The target is an HTH hxlR-type domain-containing protein from Candidatus Saccharibacteria.

Target sequence: MSMCDSFKNDPKFKEALRVVGDFWTLRIIAALENEDLRFCGIERALTDSNPATLTNRLKKLEEHKIVARREDNGDTVYTLTRHGAALLPIVQQVHQFTQEV

Starting nanobody, numbered sequentially along the chain: EVQLVESGGGLVQPGGSLRLSCVGSGRTFFRFLVGWYRQAPGQEPEFLARINSFAITEYADSVKGRFTISRDLAKSTVYLQMDYLKPEDTAVYYCNAVLESRGINAWGQGTQVTVSS

A model of the two together, with the target as the first chain:
């Protein structure tokens, strides 16, 4: 894709930025990297969260097929989809950016 | 559990290239630390390269600059690109996948790479 293509103004790309650029998205993705978690598990991993905000963000991530809900022994858990897991390298790049002075 | 299927081995001339593939089963394969090892007859297994879910890589000194590990998370596949192959690269190459949180350490059956004239 050349730099002259208008991907930066493409509606799909702009919607992806709204999702990825949200304060919670990459943090939720990182929390789910190692294991599936119940809502309370994600809440504990993101200690500055509140239930209303986290609920809304998880719903949005589910709508974008970045996370999915599963039943696990009678409990509902959240997991990364393959689509969502593809964002994990972006988490690393953001982290690496913070390590430069 | 995870099952690993390696492919891409074969016979190649010195200086040639091969790309190995390791396809992993299951929806959680993206969480695994995946690596390549090789073993020549009568030798201990040798670590070559590994890649995690964040695409962080590590290479053995013996293959740096010649081998490249990569992963396609959507296809549940890890690749080893091997360039400038030498006769001493002749071995059985194994894919290994580790998920430490679940105590899983899985190996593929191996694929033969032979580098000779």
């Amino acid at each position: 894709m050349s730099m002259c293509d208008s991907f930066k103004n493409d509606p799909k790309f702009k919607e992806a930025l709204r999702v990825v650029g949200d304060f919670w998205t990459l943090r939720i993705i990182a929390a789910l990297e190692n294991e599936d978690l119940r809502f309370c598990g994600i809440e504990r991993a993101l200690t500055d969260s509140n239930p209303a905000t986290l609920t809304n963000r998880l719903k949005k991530l589910e709508e974008h097929k970045i996370v999915a809900r599963r039943e696990d022994n009678g409990d509902t858990v959240y997991t990364l989809t393959r689509h969502g897991a593809a964002l994990l390298p972006i988490v690393q790049q953001v982290h690496q950016f913070t390590q430069e002075v | 559990e995870v099952q690993l299927v390696e492919s891409g081995g074969g016979l190649v001339q010195p200086g040639g290239s091969l790309r190995l593939s390791c396809v992993g089963s299951g929806r959680t394969f993206f969480r695994f630390l995946v690596g390549w090892y090789r073993q020549a007859p009568g030798q201990e297994p040798e670590f070559l390269a590994r890649i995690n879910s964040f695409a962080i890589t590590e290479y053995a000194d013996s293959v740096k600059g010649r081998f490249t590990i990569s992963r396609d998370l959507a296809k549940s596949t890890v690749y080893l690109q091997m360039d400038y192959l030498k006769p001493e690269d002749t071995a059985v190459y194994y894919c290994n996948a580790v998920l430490e949180s679940r105590g899983i350490n899985a190996w593929g059956q191996g694929t033969q790479v032979t580098v000779s004239s």

All structures and binding effects described here are predicted by computation, and none has been measured.

## Design 1

Arg27Ala and Ile56Gln make the modelled interface deteriorate sharply relative to the template, the best design so far, which is therefore retained. In the template, Arg27 of CDR1 forms a salt bridge with target Asp36 and a hydrogen bond to Thr79, although it lies against the like-charged Arg70. Ile56 of CDR2 rests against target Gln92. The variant cannot be placed reliably, and either mutation could be responsible.

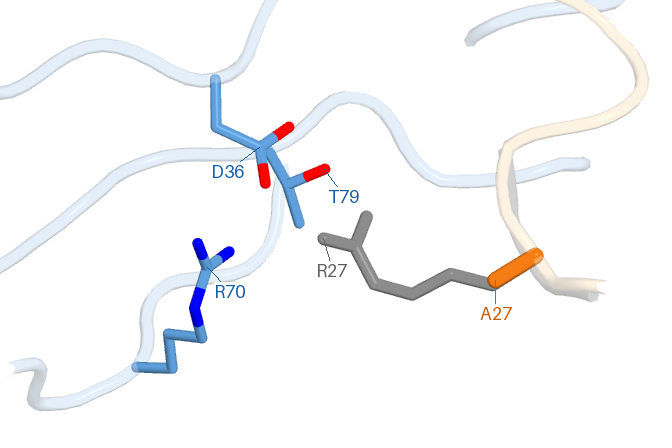
Arg27Ala beside target Asp36, Arg70 and Thr79, with the old side chain in gray, the new one in orange and target residues in blue. Dashes in these pictures mark polar contacts in a single prediction; the discussion ignores those that don't recur across predictions.

## Design 2

With Phe30Trp and Ala55Tyr, the modelled interface deteriorates severely. Phe30 of CDR1 normally occupies a nonpolar patch formed by target Leu80, Ala85 and Leu88, while Ala55 of CDR2 meets target Pro89. Both replacements are larger and may crowd these sites, but no dependable binding geometry emerges to confirm this.

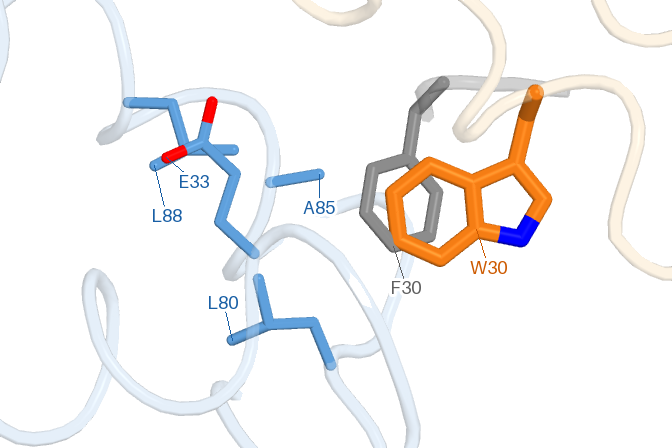
Phe30Trp near target Glu33, Leu80, Ala85 and Leu88.

## Design 3

Arg27Lys and Ile56Val also bring a large deterioration of the modelled interface, leaving the binder's position uncertain. Lysine keeps the positive charge that faced target Asp36 but lacks arginine's broad hydrogen-bonding group, and valine offers less surface to target Gln92. Chemical similarity is thus no guarantee of tolerance.

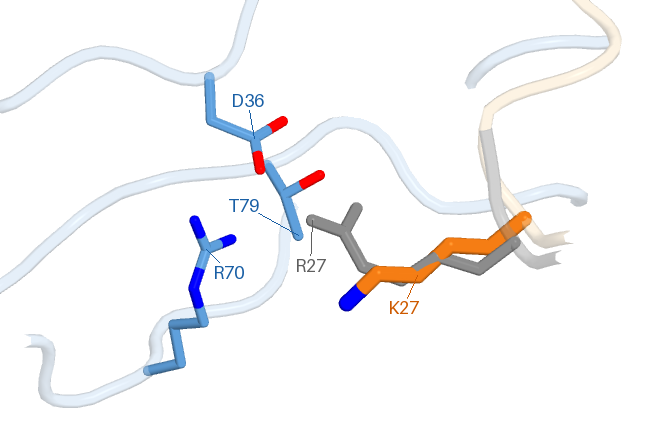
Arg27Lys near target Asp36, Arg70 and Thr79.

## Design 4

The modelled interface deteriorates greatly under Phe30Tyr, Arg31Ser and Phe54Tyr. In the template, Arg31 of CDR1 hydrogen-bonds to the backbone of target Leu32, Glu33 and Glu35 and pairs with Asp36. Phe54 of CDR2 lies against target Glu33, Leu88, Val91 and Gln92. The variant has no trustworthy placement. Both tyrosines preserve an aromatic ring, whereas serine lacks arginine's reach and charge, making Arg31Ser the likeliest cause.

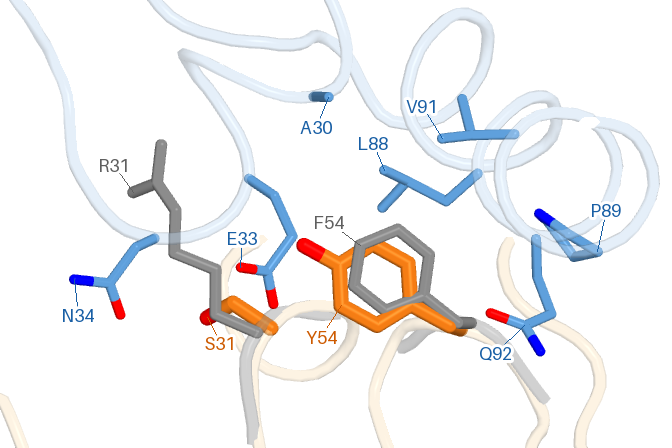
Arg31Ser and Phe54Tyr, overlaid on the template's pose, near target Glu33, Asn34, Leu88 and Gln92.

## Design 5

Arg27Glu, Phe54Tyr and Ser101Lys improve the modelled interface, and this design becomes the template. Glu27 gives up arginine's contacts, including the approach to the like-charged target Arg70, and forms a salt bridge with target Arg82. In CDR3, where Ser101 only grazed target Asn34, Lys101 pairs with target Glu35. Tyr54 keeps phenylalanine's partners, and the backbone of framework Ala74 gains a hydrogen bond to target Arg82. Better charge matching is a plausible explanation, although no mutation is isolated.

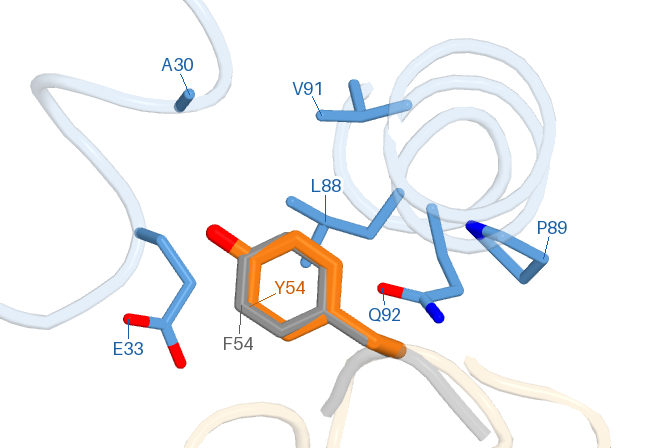
Phe54Tyr among target Glu33, Leu88, Val91 and Gln92.

## Design 6

Phe30Trp combined with Tyr54Lys causes the modelled interface to deteriorate sharply, and no reliable complex is obtained. Tryptophan may again be too bulky for the patch around target Ala85, while lysine replaces the ring against target Leu88 and Val91 with a flexible, charged chain. Both aromatic sites are disturbed at once.

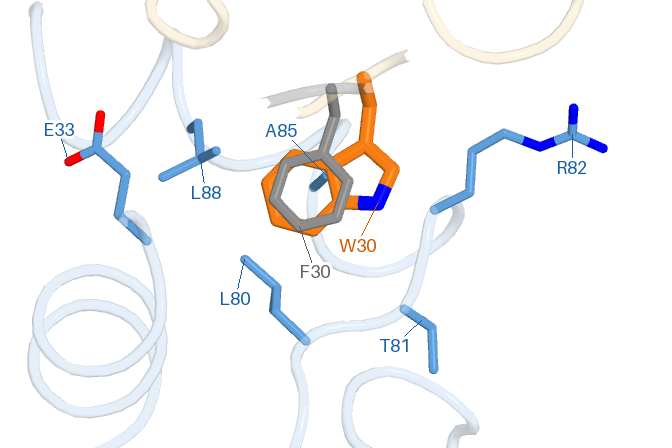
Phe30Trp near target Leu80, Arg82, Ala85 and Leu88.

## Design 7

A severe deterioration of the modelled interface follows Glu27Arg and Tyr54Leu. The reversion removes the acidic partner of target Arg82. Leucine remains hydrophobic but cannot present a flat ring to target Glu33, Leu88, Val91 and Gln92. Since Arg27 was compatible with the starting complex, the failure to find a convincing pose points tentatively to position 54.

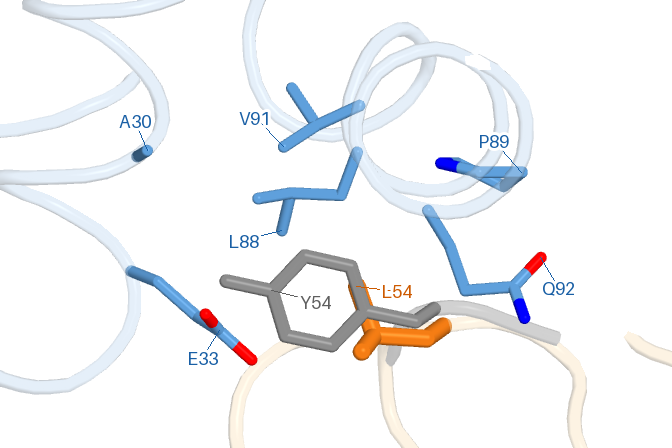
Tyr54Leu near target Glu33, Leu88, Val91 and Gln92.

## Design 8

Glu27Arg, Tyr54Ala and Ile56Thr make the modelled interface deteriorate greatly. Besides surrendering the salt bridge to target Arg82, this design shrinks both CDR2 side chains that lie against target Gln92. Too little surface may remain to seat the loop on that helix, though the binder's placement is too uncertain to tell.

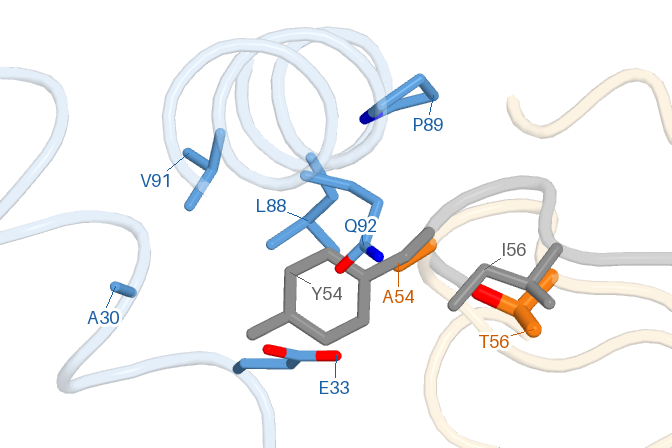
Tyr54Ala and Ile56Thr near target Glu33, Leu88, Val91 and Gln92.

## Design 9

When Phe30Leu, Arg31Thr and Ala55Leu are introduced, the modelled interface deteriorates sharply and the binding mode is unresolved. The design removes the ring from the patch at target Leu80, Ala85 and Leu88 and adds bulk beside target Pro89. Threonine is also probably too short to reproduce Arg31's bonds to the target backbone.

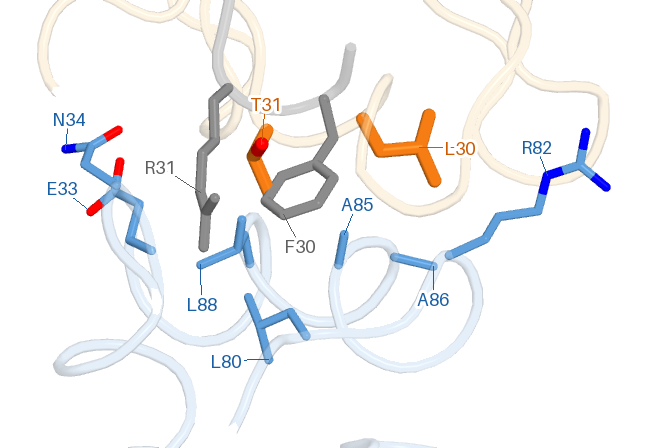
Phe30Leu and Arg31Thr near target Glu33, Asn34, Leu80, Ala85 and Leu88.

## Design 10

Arg31Leu and Tyr54Val leave the modelled interface severely deteriorated, with no credible pose. A leucine side chain can neither donate hydrogen bonds to the target backbone nor pair with target Asp36, and valine covers less of target Leu88 and Val91 than a ring does. Hydrophobicity alone appears insufficient for this pair of positions.

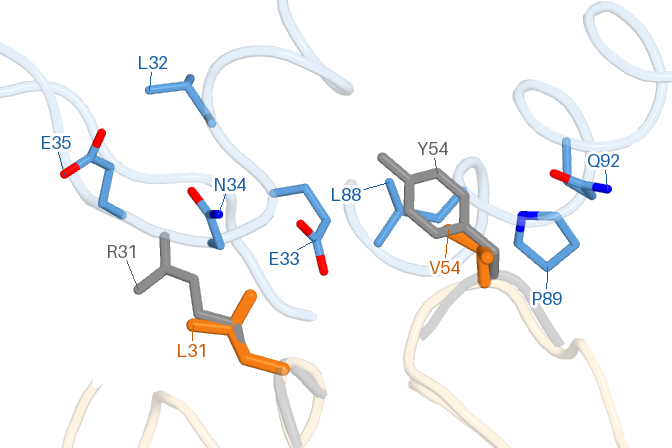
Arg31Leu and Tyr54Val, overlaid on the template's pose, near target Glu33, Glu35, Leu88 and Gln92.

## Design 11

With Phe30Tyr and Thr57Ala, the modelled interface improves, and both mutations enter the template. Tyr30 keeps the contacts with target Leu80, Ala85 and Leu88, extends to Arg82 and hydrogen-bonds to the Leu80 backbone. Binder Glu27 also gains a hydrogen bond to the backbone of target Arg82. Position 57 of CDR2 makes no stable contact before or after, so the tyrosine hydroxyl is the more probable source of the gain. Both tyrosines of design 4 are now accommodated, which further implicates Arg31Ser there.

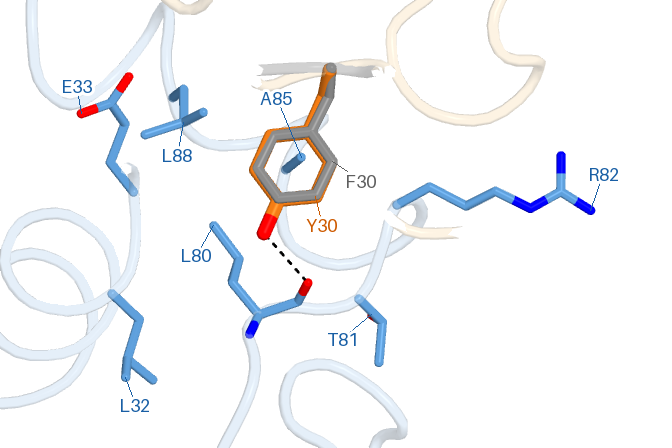
Phe30Tyr among target Leu80, Thr81, Arg82, Ala85 and Leu88.

## Design 12

Tyr30Gly and Tyr54Gly produce a large deterioration of the modelled interface. Glycine removes both rings flanking target Leu88, along with the hydroxyl that reached the target Leu80 backbone, and may loosen both binder loops. The absence of a well-defined complex is consistent with the rings acting as anchors.

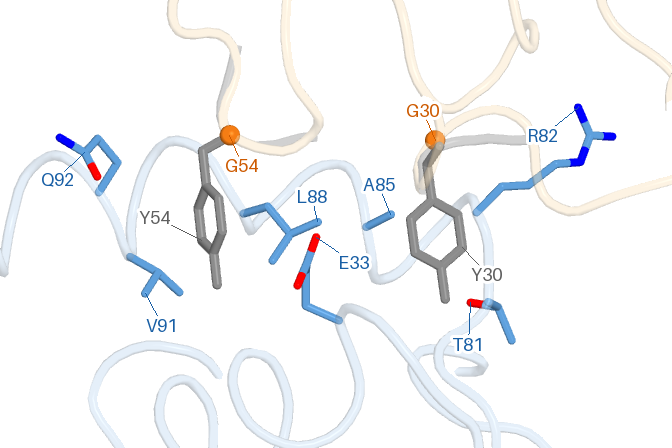
Tyr30Gly and Tyr54Gly, overlaid on the template's pose, near target Arg82, Ala85, Leu88 and Val91.

## Design 13

The modelled interface deteriorates sharply with Tyr54Lys and Ile56Gln. Lys54 forms a salt bridge with target Glu33 and still meets Gln92, but loses Leu88 and Val91. Gln56 does not sustain isoleucine's contact with target Gln92. Nearby, binder Ser53 loses its hydrogen bond to target Glu33, and framework Leu73 parts from target Ala86. The new ion pair apparently cannot compensate for these losses.

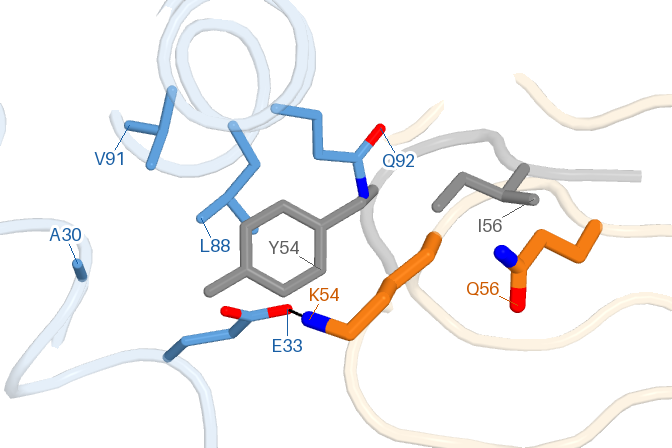
Tyr54Lys and Ile56Gln near target Glu33, Leu88, Val91 and Gln92.

## Design 14

Under Tyr30Arg and Ala55Leu, the modelled interface deteriorates greatly and the binder cannot be positioned with confidence. Arginine brings a charge to a largely nonpolar site beside target Arg82, which may repel it. Ala55 only brushes target Pro89 in the template, and whether leucine fits there remains unclear.

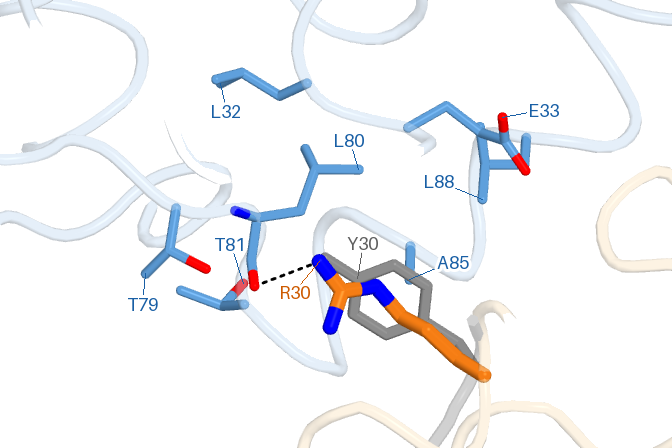
Tyr30Arg near target Leu80, Thr81, Ala85 and Leu88.

## Design 15

Tyr30Phe and Tyr54Phe make the modelled interface deteriorate, though less than in the preceding design. Phe54 keeps all of tyrosine's partners. Phe30 stays against target Leu80, Ala85 and Leu88 but loses the Leu80 hydrogen bond and the Arg82 contact, while binder Glu27 loses its bond to the target Arg82 backbone. This mirrors design 11 and suggests that the hydroxyl matters more at position 30.

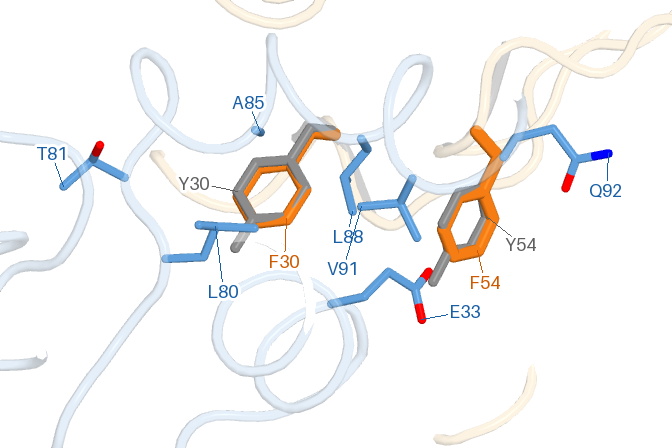
Tyr30Phe and Tyr54Phe near target Leu80, Ala85, Leu88, Val91 and Gln92.

## Design 16

Arg31Gly and Ser53Asp cause a severe deterioration of the modelled interface, without a reliable pose. Glycine eliminates the side chain that engaged the target from Leu32 to Asp36. In CDR2, aspartate replaces a hydrogen-bonding partner of target Glu33 with a like charge. Both mutations probably suit this acidic region poorly.

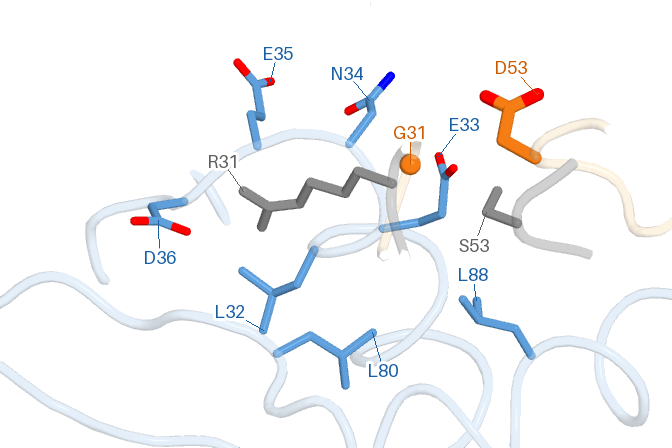
Arg31Gly and Ser53Asp, overlaid on the template's pose, near target Leu32, Glu33, Glu35 and Asp36.

## Design 17

Ala55Val and Leu99Asp improve the modelled interface, giving a new template. Val55, like alanine, makes only marginal contact with target Pro89, and position 99 of CDR3 has no persistent target contact in either form. Binder Arg102, however, gains a hydrogen bond to the backbone of target Asn34. A shift in CDR3 is conceivable, but the mutated residues' own contacts do not explain the result.

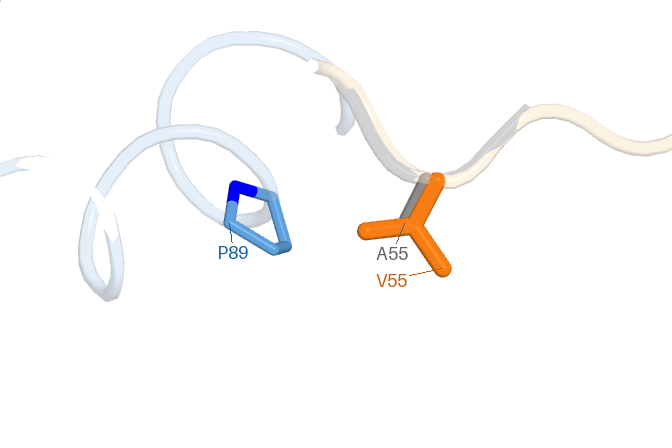
Ala55Val beside target Pro89.

## Design 18

With Tyr30Pro and Lys101Leu, the modelled interface deteriorates sharply and no dependable arrangement is found. Proline lacks the ring surface and hydroxyl that engaged target Leu80, and it may distort CDR1. Leucine cannot maintain the salt bridge with target Glu35. The contributions cannot be separated.

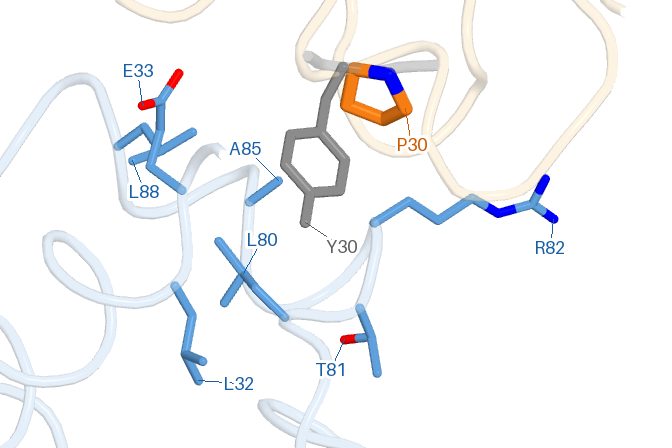
Tyr30Pro, overlaid on the template's pose, near target Leu80, Arg82, Ala85 and Leu88.

## Design 19

Glu27Arg, Tyr30Phe and Lys101Arg result in a large deterioration of the modelled interface. Arg27 leaves target Thr81 and Arg82 for Asp36 and Thr79, again approaching the like-charged Arg70. Phe30 keeps target Leu80 and Ala85 but loses Arg82, Leu88 and the backbone hydrogen bond, and binder Ala74 also releases target Arg82. Because Arg101 preserves the salt bridge with target Glu35, the CDR1 reversions are the likelier cause.

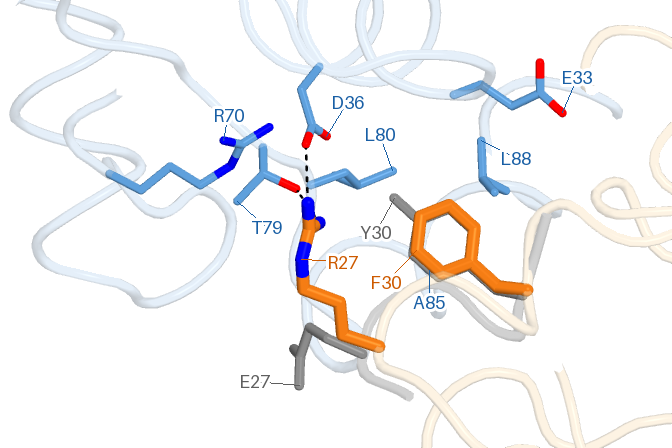
Glu27Arg and Tyr30Phe near target Asp36, Arg70, Thr79, Leu80 and Ala85.

## The final design

Design 17 is the best overall, with a confidently predicted interface that is greatly improved over the start. It carries Arg27Glu, Phe30Tyr, Phe54Tyr, Ala55Val, Thr57Ala, Leu99Asp and Ser101Lys.

Final sequence: EVQLVESGGGLVQPGGSLRLSCVGSGETFYRFLVGWYRQAPGQEPEFLARINSYVIAEYADSVKGRFTISRDLAKSTVYLQMDYLKPEDTAVYYCNAVDEKRGINAWGQGTQVTVSS

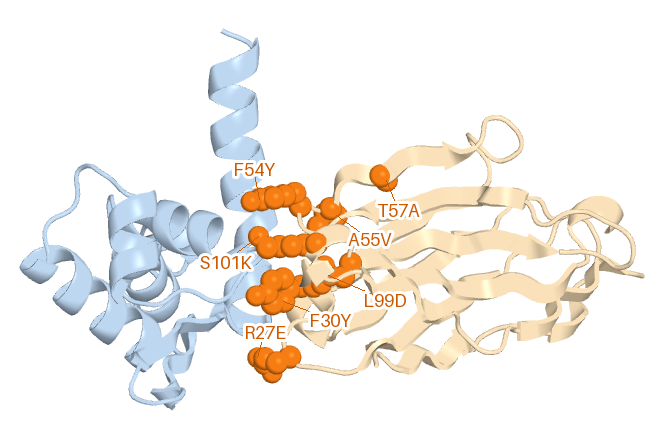
The final complex, with the target in pale blue, the binder in pale orange and side chains that differ from the start as orange spheres.

## What the target asks of a binder

The predictions favor aromatic rings at binder positions 30 and 54, both against target Leu88. Tyrosine is preferred at 30, where it can also bond to the target Leu80 backbone, while tyrosine and phenylalanine make the same contacts at 54. Binder Ile56 and Leu73 extend the contact along the target helix from Ala85 to Gln92.

Along target Leu32 to Asp36, the predictions favor basic side chains and hydrogen-bond donors: binder Arg31, Ser53, Lys101 and Arg102. Near target Arg82 they favor Glu27, which in the final model contacts Thr81 and Arg82 and bonds to the latter's backbone. Binder positions 55, 57 and 99 make little direct contact.

The changes to avoid are replacing Arg31, placing tryptophan at 30, removing either aromatic ring, making position 56 smaller or polar, putting an acid at 53, and adding more bulk than valine at 55. Each accompanies a much poorer modelled interface, but always alongside other mutations, so these individual preferences remain inferences.